Target, the cellobiose-specific IIB component of a PTS system from the Terrabacteria group: MKLLLACAAGMSTSILVKKINDAALDEGIEIAVQAVPVTEALEIGNAWDVVLLGPQVAFKLKQFQETLNVPVAVIPSMDYARGDGEAVLEFAHEMYNDSK

Starting antibody Fv: VH: EVKLEESGGGLVQPGGSLKLSCAASGFTVDAYWMSWVRQTPDKRLELVAATLGDTDVTYYPDSVKGRFTISRDRAKNTLYLQMSSLKSEDTAMYYCTRDDDDIYVPFAYWGQGTLVTVSA VL: DIVMTQSQKFMSTSVGDRVTVTCKASQNIANYVAWYQQKPGQSPKGLIYSASNRFSGVPDRFIGSGSGTDFTLTISNVQSGDLAEYFCQQDLFLPLTFGAGTKLELK

Structure prediction before any mutation:
Amino acid sequence: MKLLLACAAGMSTSILVKKINDAALDEGIEIAVQAVPVTEALEIGNAWDVVLLGPQVAFKLKQFQETLNVPVAVIPSMDYARGDGEAVLEFAHEMYNDSK
Amino acid sequence: EVKLEESGGGLVQPGGSLKLSCAASGFTVDAYWMSWVRQTPDKRLELVAATLGDTDVTYYPDSVKGRFTISRDRAKNTLYLQMSSLKSEDTAMYYCTRDDDDIYVPFAYWGQGTLVTVSA
Amino acid sequence: DIVMTQSQKFMSTSVGDRVTVTCKASQNIANYVAWYQQKPGQSPKGLIYSASNRFSGVPDRFIGSGSGTDFTLTISNVQSGDLAEYFCQQDLFLPLTFGAGTKLELK
């Protein structure tokens, strides 16, 4: 699964990417995770399987859903705030499986 | 025609509570990015609450987080701002806003505002 | 937070003149800038979005420009109805933030 995070950039996002990768490694799940600025995410998002928006860019959800052909959702605020890599991984996996 | 009409402002003591209403017409409140923007007496504009229409995702800046709650009532087609633990710095004109979903602009439509004064 | 700085709080002008209102972002925000006009006793109204596009019904004499960190709103052939306060605002990411405003006054 190829997971793209659209974010405002910052330390919280970098930490979340690391925790998602750690959770995937612990569960034996093969994943590619990348975080990019919101403007880049809109340009490249169709090359990914799932796009997740950080809370700071959540207001762009409709634009992303109308522009991209892949599942797009906002990261649950509590999972983002806590940096819960396992919860975000599970959320993304469910979206990926539902889109098939 | 998109219309937004705020109400519920008034004079309240510090530590008090107030609930603002924004009656919407020409669209359904649960389908759009909607927000509350306040203008303080020095004319500064500040986003204080927002909700993302098709989700229950909400946003609050740190200045009001834990004290303000945005909500909507689909049946009444109304957006609300519940304010608690009010402070003198919350004195402002409160505007209800809606995005434009063709040009993706978050503050495209504005109501006339409702005045909140927090004073002893 | 992205700070939007309007260094001029007041600007004096005359009807028929050309005036330029400036706004500087604390970081690169590409073209994610809007401009709002507020006349006395009224709510803000959108003028410009995405740095240079006019909202529907906005006259051609309102010209937005800039990208990155430096943005301008130019009003050509100033009318008496343009005597208002002008705010820039970034919509790159939350919190969406406004400049402190520039009030346009008659000389």

The site centers on target residues Pro55 to Gln63, a loop running into a helix, and includes Ala8, Val38, Thr39, Leu42, Glu66, Val74, Pro76 and Ser77. Binder residues are marked VH or VL and numbered sequentially along each chain; unmarked residues belong to the target. All complexes here are models, and the binding outcomes are predicted from them, not measured.

## Mutant 1: VL 53

What happens on changing VL asparagine 53 to lysine, in CDR-L2?

Prediction: The replacement is expected to reduce affinity. The asparagine has no stable contact with the target, and the mutant cannot be placed reliably, so contacts offer no explanation. The starting design remains the running best.

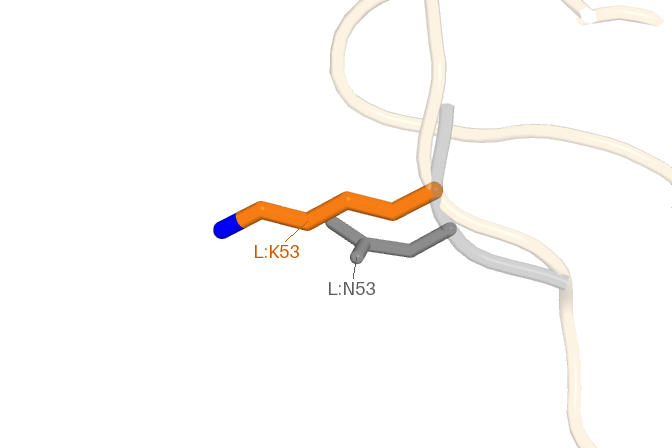
VL asparagine 53 to lysine, with no target residue near enough to draw; close-ups show old side chains in gray, new ones in orange and target residues in blue. These views use one predicted model apiece and draw its polar contacts as dashes; the discussion ignores those that don't recur across predictions.

## Mutant 2: VH 33 and VL 93

What about VH tryptophan 33 to phenylalanine in CDR-H1, together with VL phenylalanine 93 to isoleucine in CDR-L3?

Prediction: The pair is expected to enhance affinity and becomes the running best. The smaller ring at VH 33 still rests against Phe59. VL Ile93 keeps the contact with Ala8 but gives up Gln56. Trimmer hydrophobic groups may fit this surface better, though neither replacement can be credited alone.

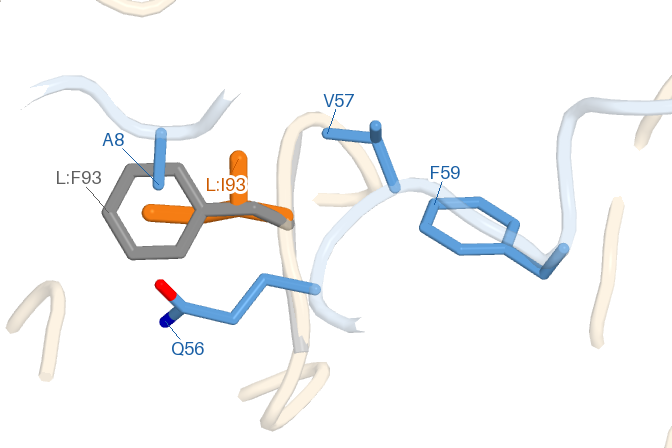
VL phenylalanine 93 to isoleucine, beside target Ala8, Gln56, Val57 and Phe59.

## Mutant 3: VH 52

Does it matter if CDR-H2 loses one carbon, by changing VH leucine 52 to valine?

Prediction: Greatly enhanced affinity is expected, and the valine is carried forward. Leucine touches Ala58, Phe59 and Leu61, while valine reaches only the first two. Nearby, however, VH Thr55 now meets Val74 and VH Asp56 forms a hydrogen bond to Ser77. The shorter side chain probably lets the loop settle against the target.

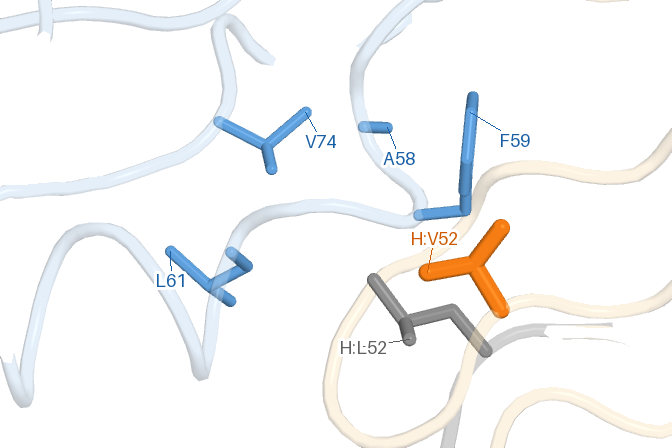
VH leucine 52 to valine, with target Ala58, Phe59, Leu61 and Val74.

## Mutant 4: VH 54 and 57

How does the same loop respond to VH aspartate 54 to proline plus VH valine 57 to leucine?

Prediction: Together they are expected to reduce affinity sharply. Neither residue at VH 54 steadily touches the target. VH 57 trades Ala58 for Val74, while VH Thr55 loses Val74 and VH Asp56 loses its bond to Ser77. Leucine may displace its neighbor, or the rigid proline may reshape the loop.

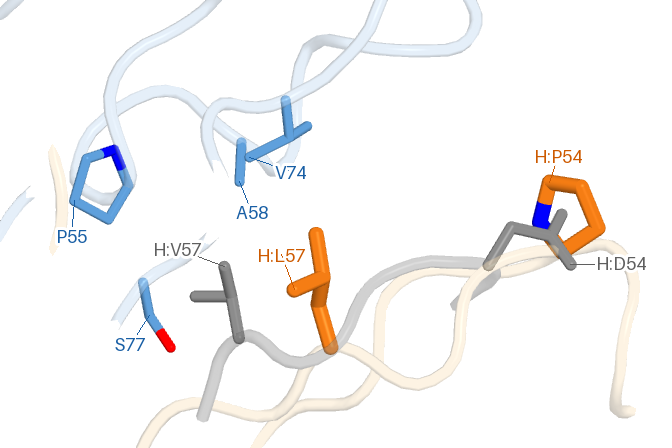
VH valine 57 to leucine and aspartate 54 to proline, with target Pro55, Ala58, Val74 and Ser77.

## Mutant 5: VL 94

What does a polar replacement in CDR-L3, VL leucine 94 to threonine, do?

Prediction: Expected affinity falls. Leucine lies against Gln56 and Phe59, and its backbone makes two hydrogen bonds with Gln56. Threonine keeps both bonds and the Phe59 contact, and adds a bond to the Gln56 backbone, but no longer packs against that residue. The extra bond apparently does not repay the lost nonpolar surface.

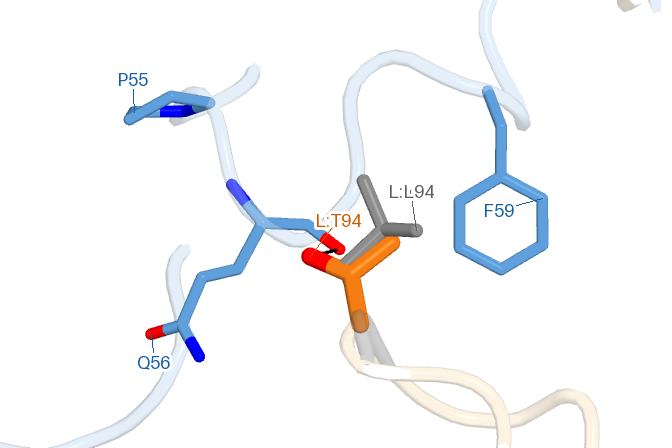
VL leucine 94 to threonine, near target Pro55, Gln56 and Phe59.

## Mutant 6: VH 55 and VL 94

And if VL leucine 94 to threonine comes with VH threonine 55 to methionine, in CDR-H2?

Prediction: A large reduction in affinity is expected. VL Thr94 behaves as before. Methionine fails to keep the Val74 contact, VH Asp56 lets go of Ser77, and VH Val57 leaves Ala58. Since the VL replacement alone costs less, the long methionine likely adds a penalty by unsettling CDR-H2.

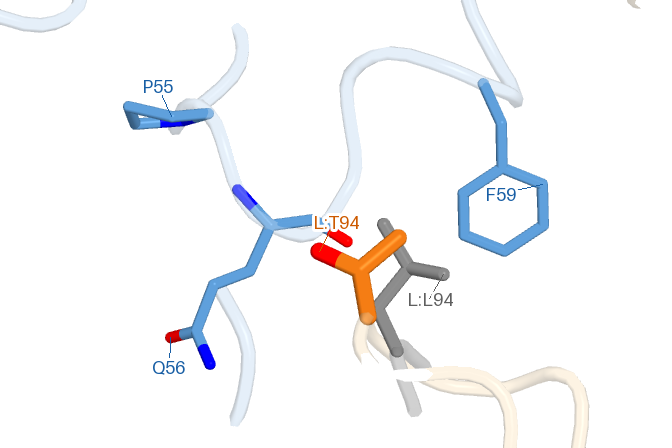
VL leucine 94 to threonine in the double mutant, with target Pro55, Gln56 and Phe59.

## Mutant 7: VH 101 and VL 30

What follows from VH aspartate 101 to glycine in CDR-H3, with VL alanine 30 to tyrosine in CDR-L1?

Prediction: This combination is expected to reduce affinity. Tyrosine leans on Thr39, which alanine only grazes, but glycine gives up the aspartate's salt bridge and packing with Lys62. The links from VH Asp56 to Ser77 and VL Leu92 to Val38 also disappear. Losing the charge pair is a plausible cause, though the two effects cannot be separated.

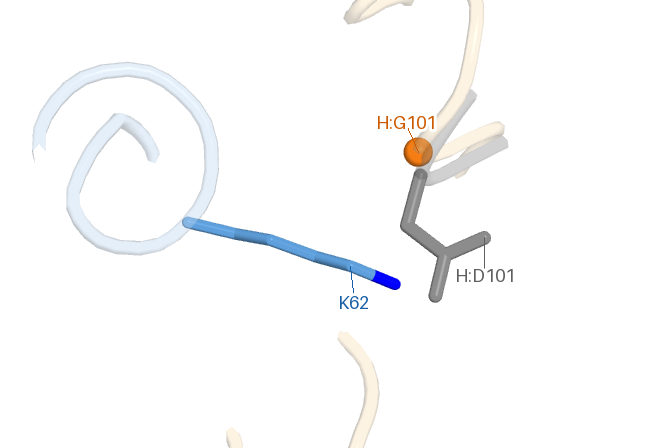
VH aspartate 101 to glycine, beside target Lys62.

## Mutant 8: VH 104

What is the effect of exchanging rings in CDR-H3, VH tyrosine 104 to histidine?

Prediction: Modeled affinity drops steeply. Tyrosine lies against Gln63 and hydrogen-bonds to Glu66. With histidine, the antibody adopts a different pose, bonding to Asp84 instead. The shorter ring probably cannot serve both of the original helix partners.

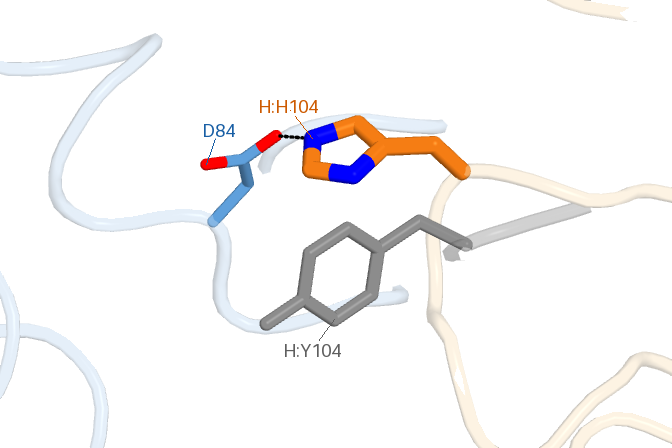
VH tyrosine 104 to histidine, near target Asp84, with the old binder overlaid on the new pose.

## Mutant 9: VL 94

How does VL leucine 94 to serine fare?

Prediction: It is expected to reduce affinity greatly. Like threonine, serine retains the backbone bonds and adds one to Gln56. It packs against Gln56 but loses Phe59, which threonine keeps. The heavier penalty suggests that covering this aromatic ring matters more than another hydrogen bond.

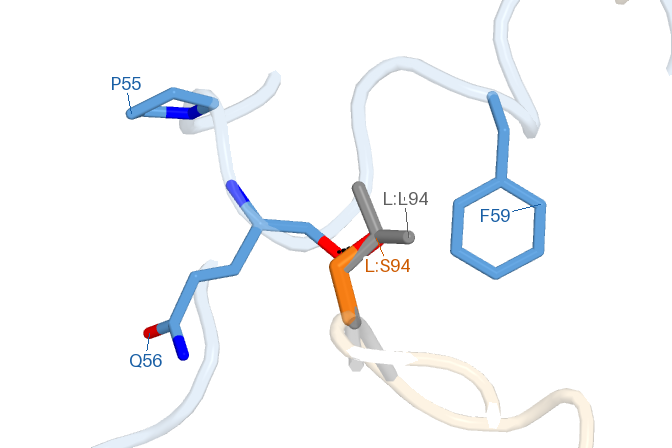
VL leucine 94 to serine, with target Pro55, Gln56 and Phe59.

## Mutant 10: VL 94

What about a larger hydrophobic group, VL leucine 94 to phenylalanine?

Prediction: Much lower affinity is expected. Phenylalanine still touches Gln56 and Phe59, and the bond between the backbones survives, but the one from the binder backbone to the Gln56 side chain is lost. The bulky ring may distort a close fit.

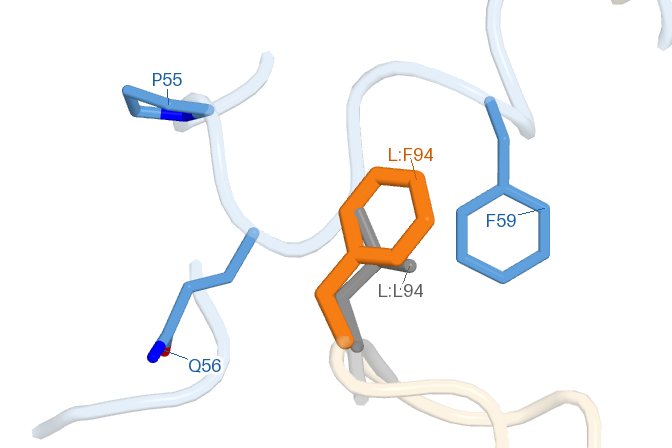
VL leucine 94 to phenylalanine, beside target Pro55, Gln56 and Phe59.

## Mutant 11: VH 52

What comes of trimming CDR-H2 further, VH valine 52 to alanine?

Prediction: This is expected to reduce affinity, so valine stays. Alanine retains Ala58 but no longer reaches Phe59. With both leucine and alanine less favored, valine seems small enough to seat the loop yet large enough to meet the ring.

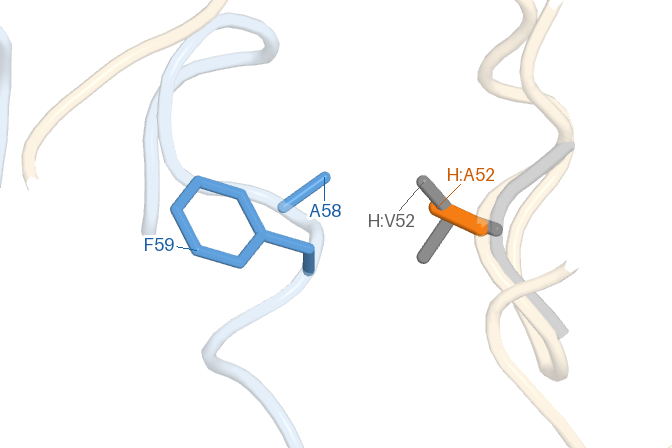
VH valine 52 to alanine, with target Ala58 and Phe59.

## Mutant 12: VH 107

Does VH phenylalanine 107 to leucine, in CDR-H3, make a difference?

Prediction: The replacement is expected to enhance affinity and joins the running best. Neither side chain has a lasting contact with the target, so contacts do not explain the gain. An indirect effect on loop shape is possible.

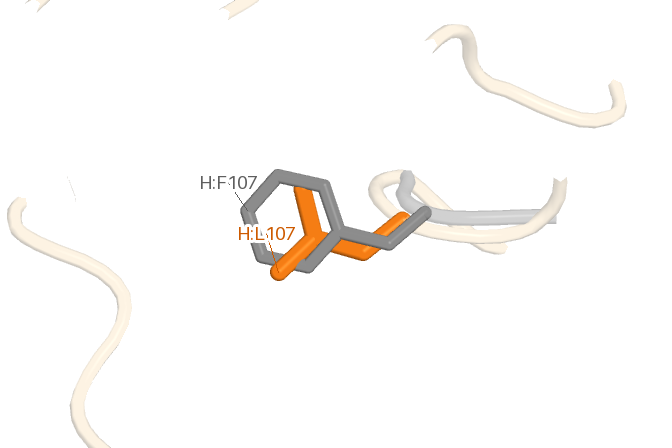
VH phenylalanine 107 to leucine, with no target residue close enough to show.

## Mutant 13: VL 32

What happens when CDR-L1 gains a charge through VL tyrosine 32 to arginine?

Prediction: Affinity is expected to fall substantially. Tyrosine rests against Thr39 and Lys60, whereas arginine forms a salt bridge with Asp79 in a different pose. The flat ring may support the original arrangement in a way that a flexible, charged chain cannot.

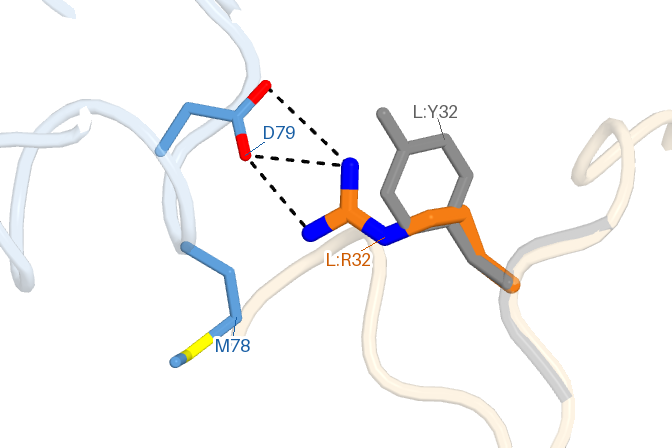
VL tyrosine 32 to arginine, near target Met78 and Asp79, with the old binder overlaid on the new pose.

## Mutant 14: VH 33 and VL 93

What if two starting residues now return, through VH phenylalanine 33 to tryptophan and VL isoleucine 93 to phenylalanine?

Prediction: The reversal is expected to reduce affinity strongly. VH 33 still meets Phe59, and VL 93 keeps Ala8 while exchanging Val57 for Gln56. Elsewhere, VH Val52 loses Phe59, VH Thr55 loses Val74, and VH Asp56 loses its bond to the Ser77 backbone. VH Asp101 also approaches the like-charged Glu66. One or both larger rings may keep the other loops from seating.

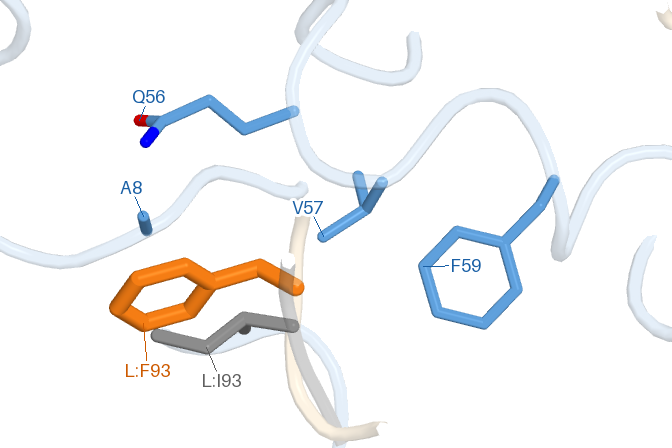
VL isoleucine 93 to phenylalanine, with target Ala8, Gln56, Val57 and Phe59.

## Mutant 15: VH 56

How does CDR-H2 take VH aspartate 56 to tyrosine?

Prediction: A large loss of affinity is expected. Aspartate sits against Ser77 and hydrogen-bonds to both its backbone and its side chain, while tyrosine finds no stable partner. A compact carboxylate appears well suited to these closely spaced donors.

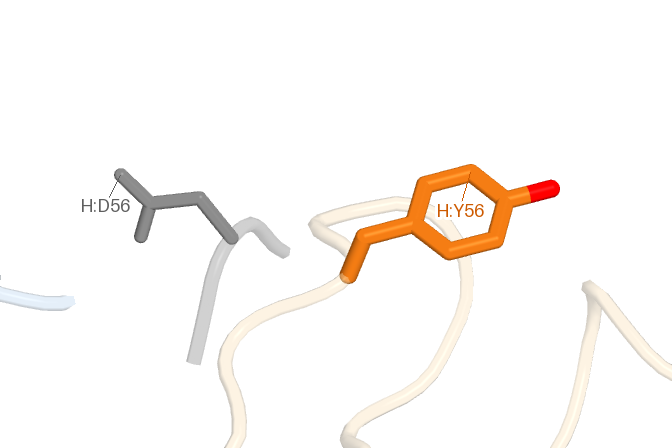
VH aspartate 56 to tyrosine, with the old binder overlaid on the new pose and no target residue near enough to draw.

## Mutant 16: VH 56 and 104

What about two neutral polar replacements, VH aspartate 56 to serine and VH tyrosine 104 to glutamine?

Prediction: They are expected to reduce affinity greatly. Neither new residue engages the target steadily, so the contacts with Ser77, Gln63 and Glu66 go. The pose shifts, also parting VH Thr55 from Val74 and VH Asp101 from Lys62. Polarity alone seems insufficient, though each replacement's share is unknown.

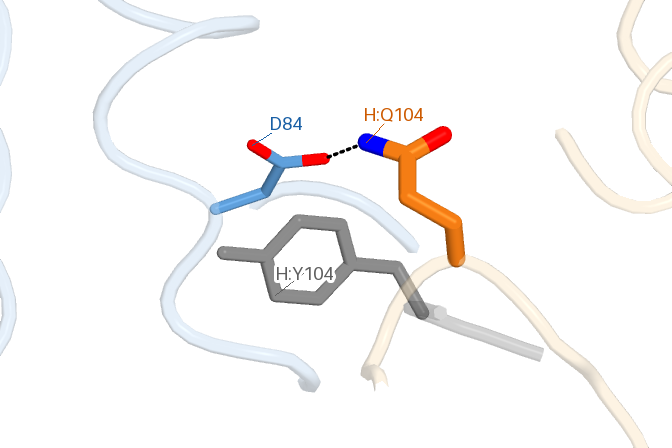
VH tyrosine 104 to glutamine, near target Asp84, with the old binder overlaid on the new pose.

## What the predictions favor

The overall best is mutant 12, which carries VH Phe33, VH Val52, VH Leu107 and VL Ile93 and is expected to have far higher affinity than the start.

Final design: VH: EVKLEESGGGLVQPGGSLKLSCAASGFTVDAYFMSWVRQTPDKRLELVAATVGDTDVTYYPDSVKGRFTISRDRAKNTLYLQMSSLKSEDTAMYYCTRDDDDIYVPLAYWGQGTLVTVSA VL: DIVMTQSQKFMSTSVGDRVTVTCKASQNIANYVAWYQQKPGQSPKGLIYSASNRFSGVPDRFIGSGSGTDFTLTISNVQSGDLAEYFCQQDLILPLTFGAGTKLELK

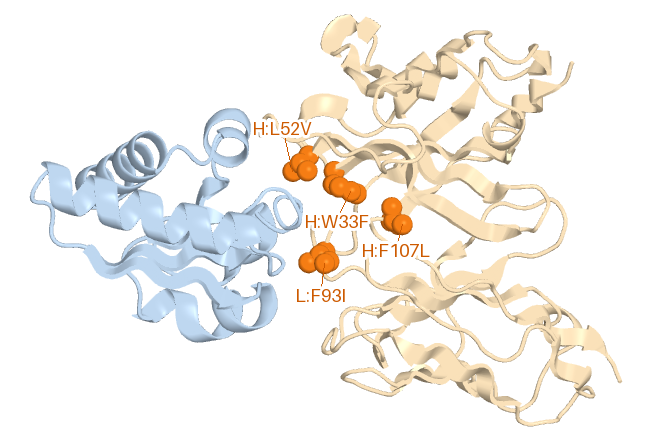
The final complex, with the target pale blue, the binder pale orange and side chains that differ from the start as orange spheres.

The predictions favor a closely fitted hydrophobic cluster around target Phe59, made of VH Phe33, VH Val52, VH Pro106, VL Leu94 and VL Leu96. Size matters: valine at VH 52 and leucine at VL 94 outperform the larger and smaller alternatives tried. VH Phe33 and VL Ile93 are favored as a pair, and VH Leu107 helps without a steady target contact.

Around this core, the models favor VH Thr55 against Val74, VH Asp56 bonded to Ser77, VH Asp101 paired with Lys62, and the VL 94 backbone bonded to Gln56. Tyrosines suit VH 104, against Gln63 and Glu66, and VL 32, against Thr39 and Lys60. The predictions argue against bulk that dislodges CDR-H2, trimming that uncovers Phe59, and trading a fitted ring or leucine for a new polar contact.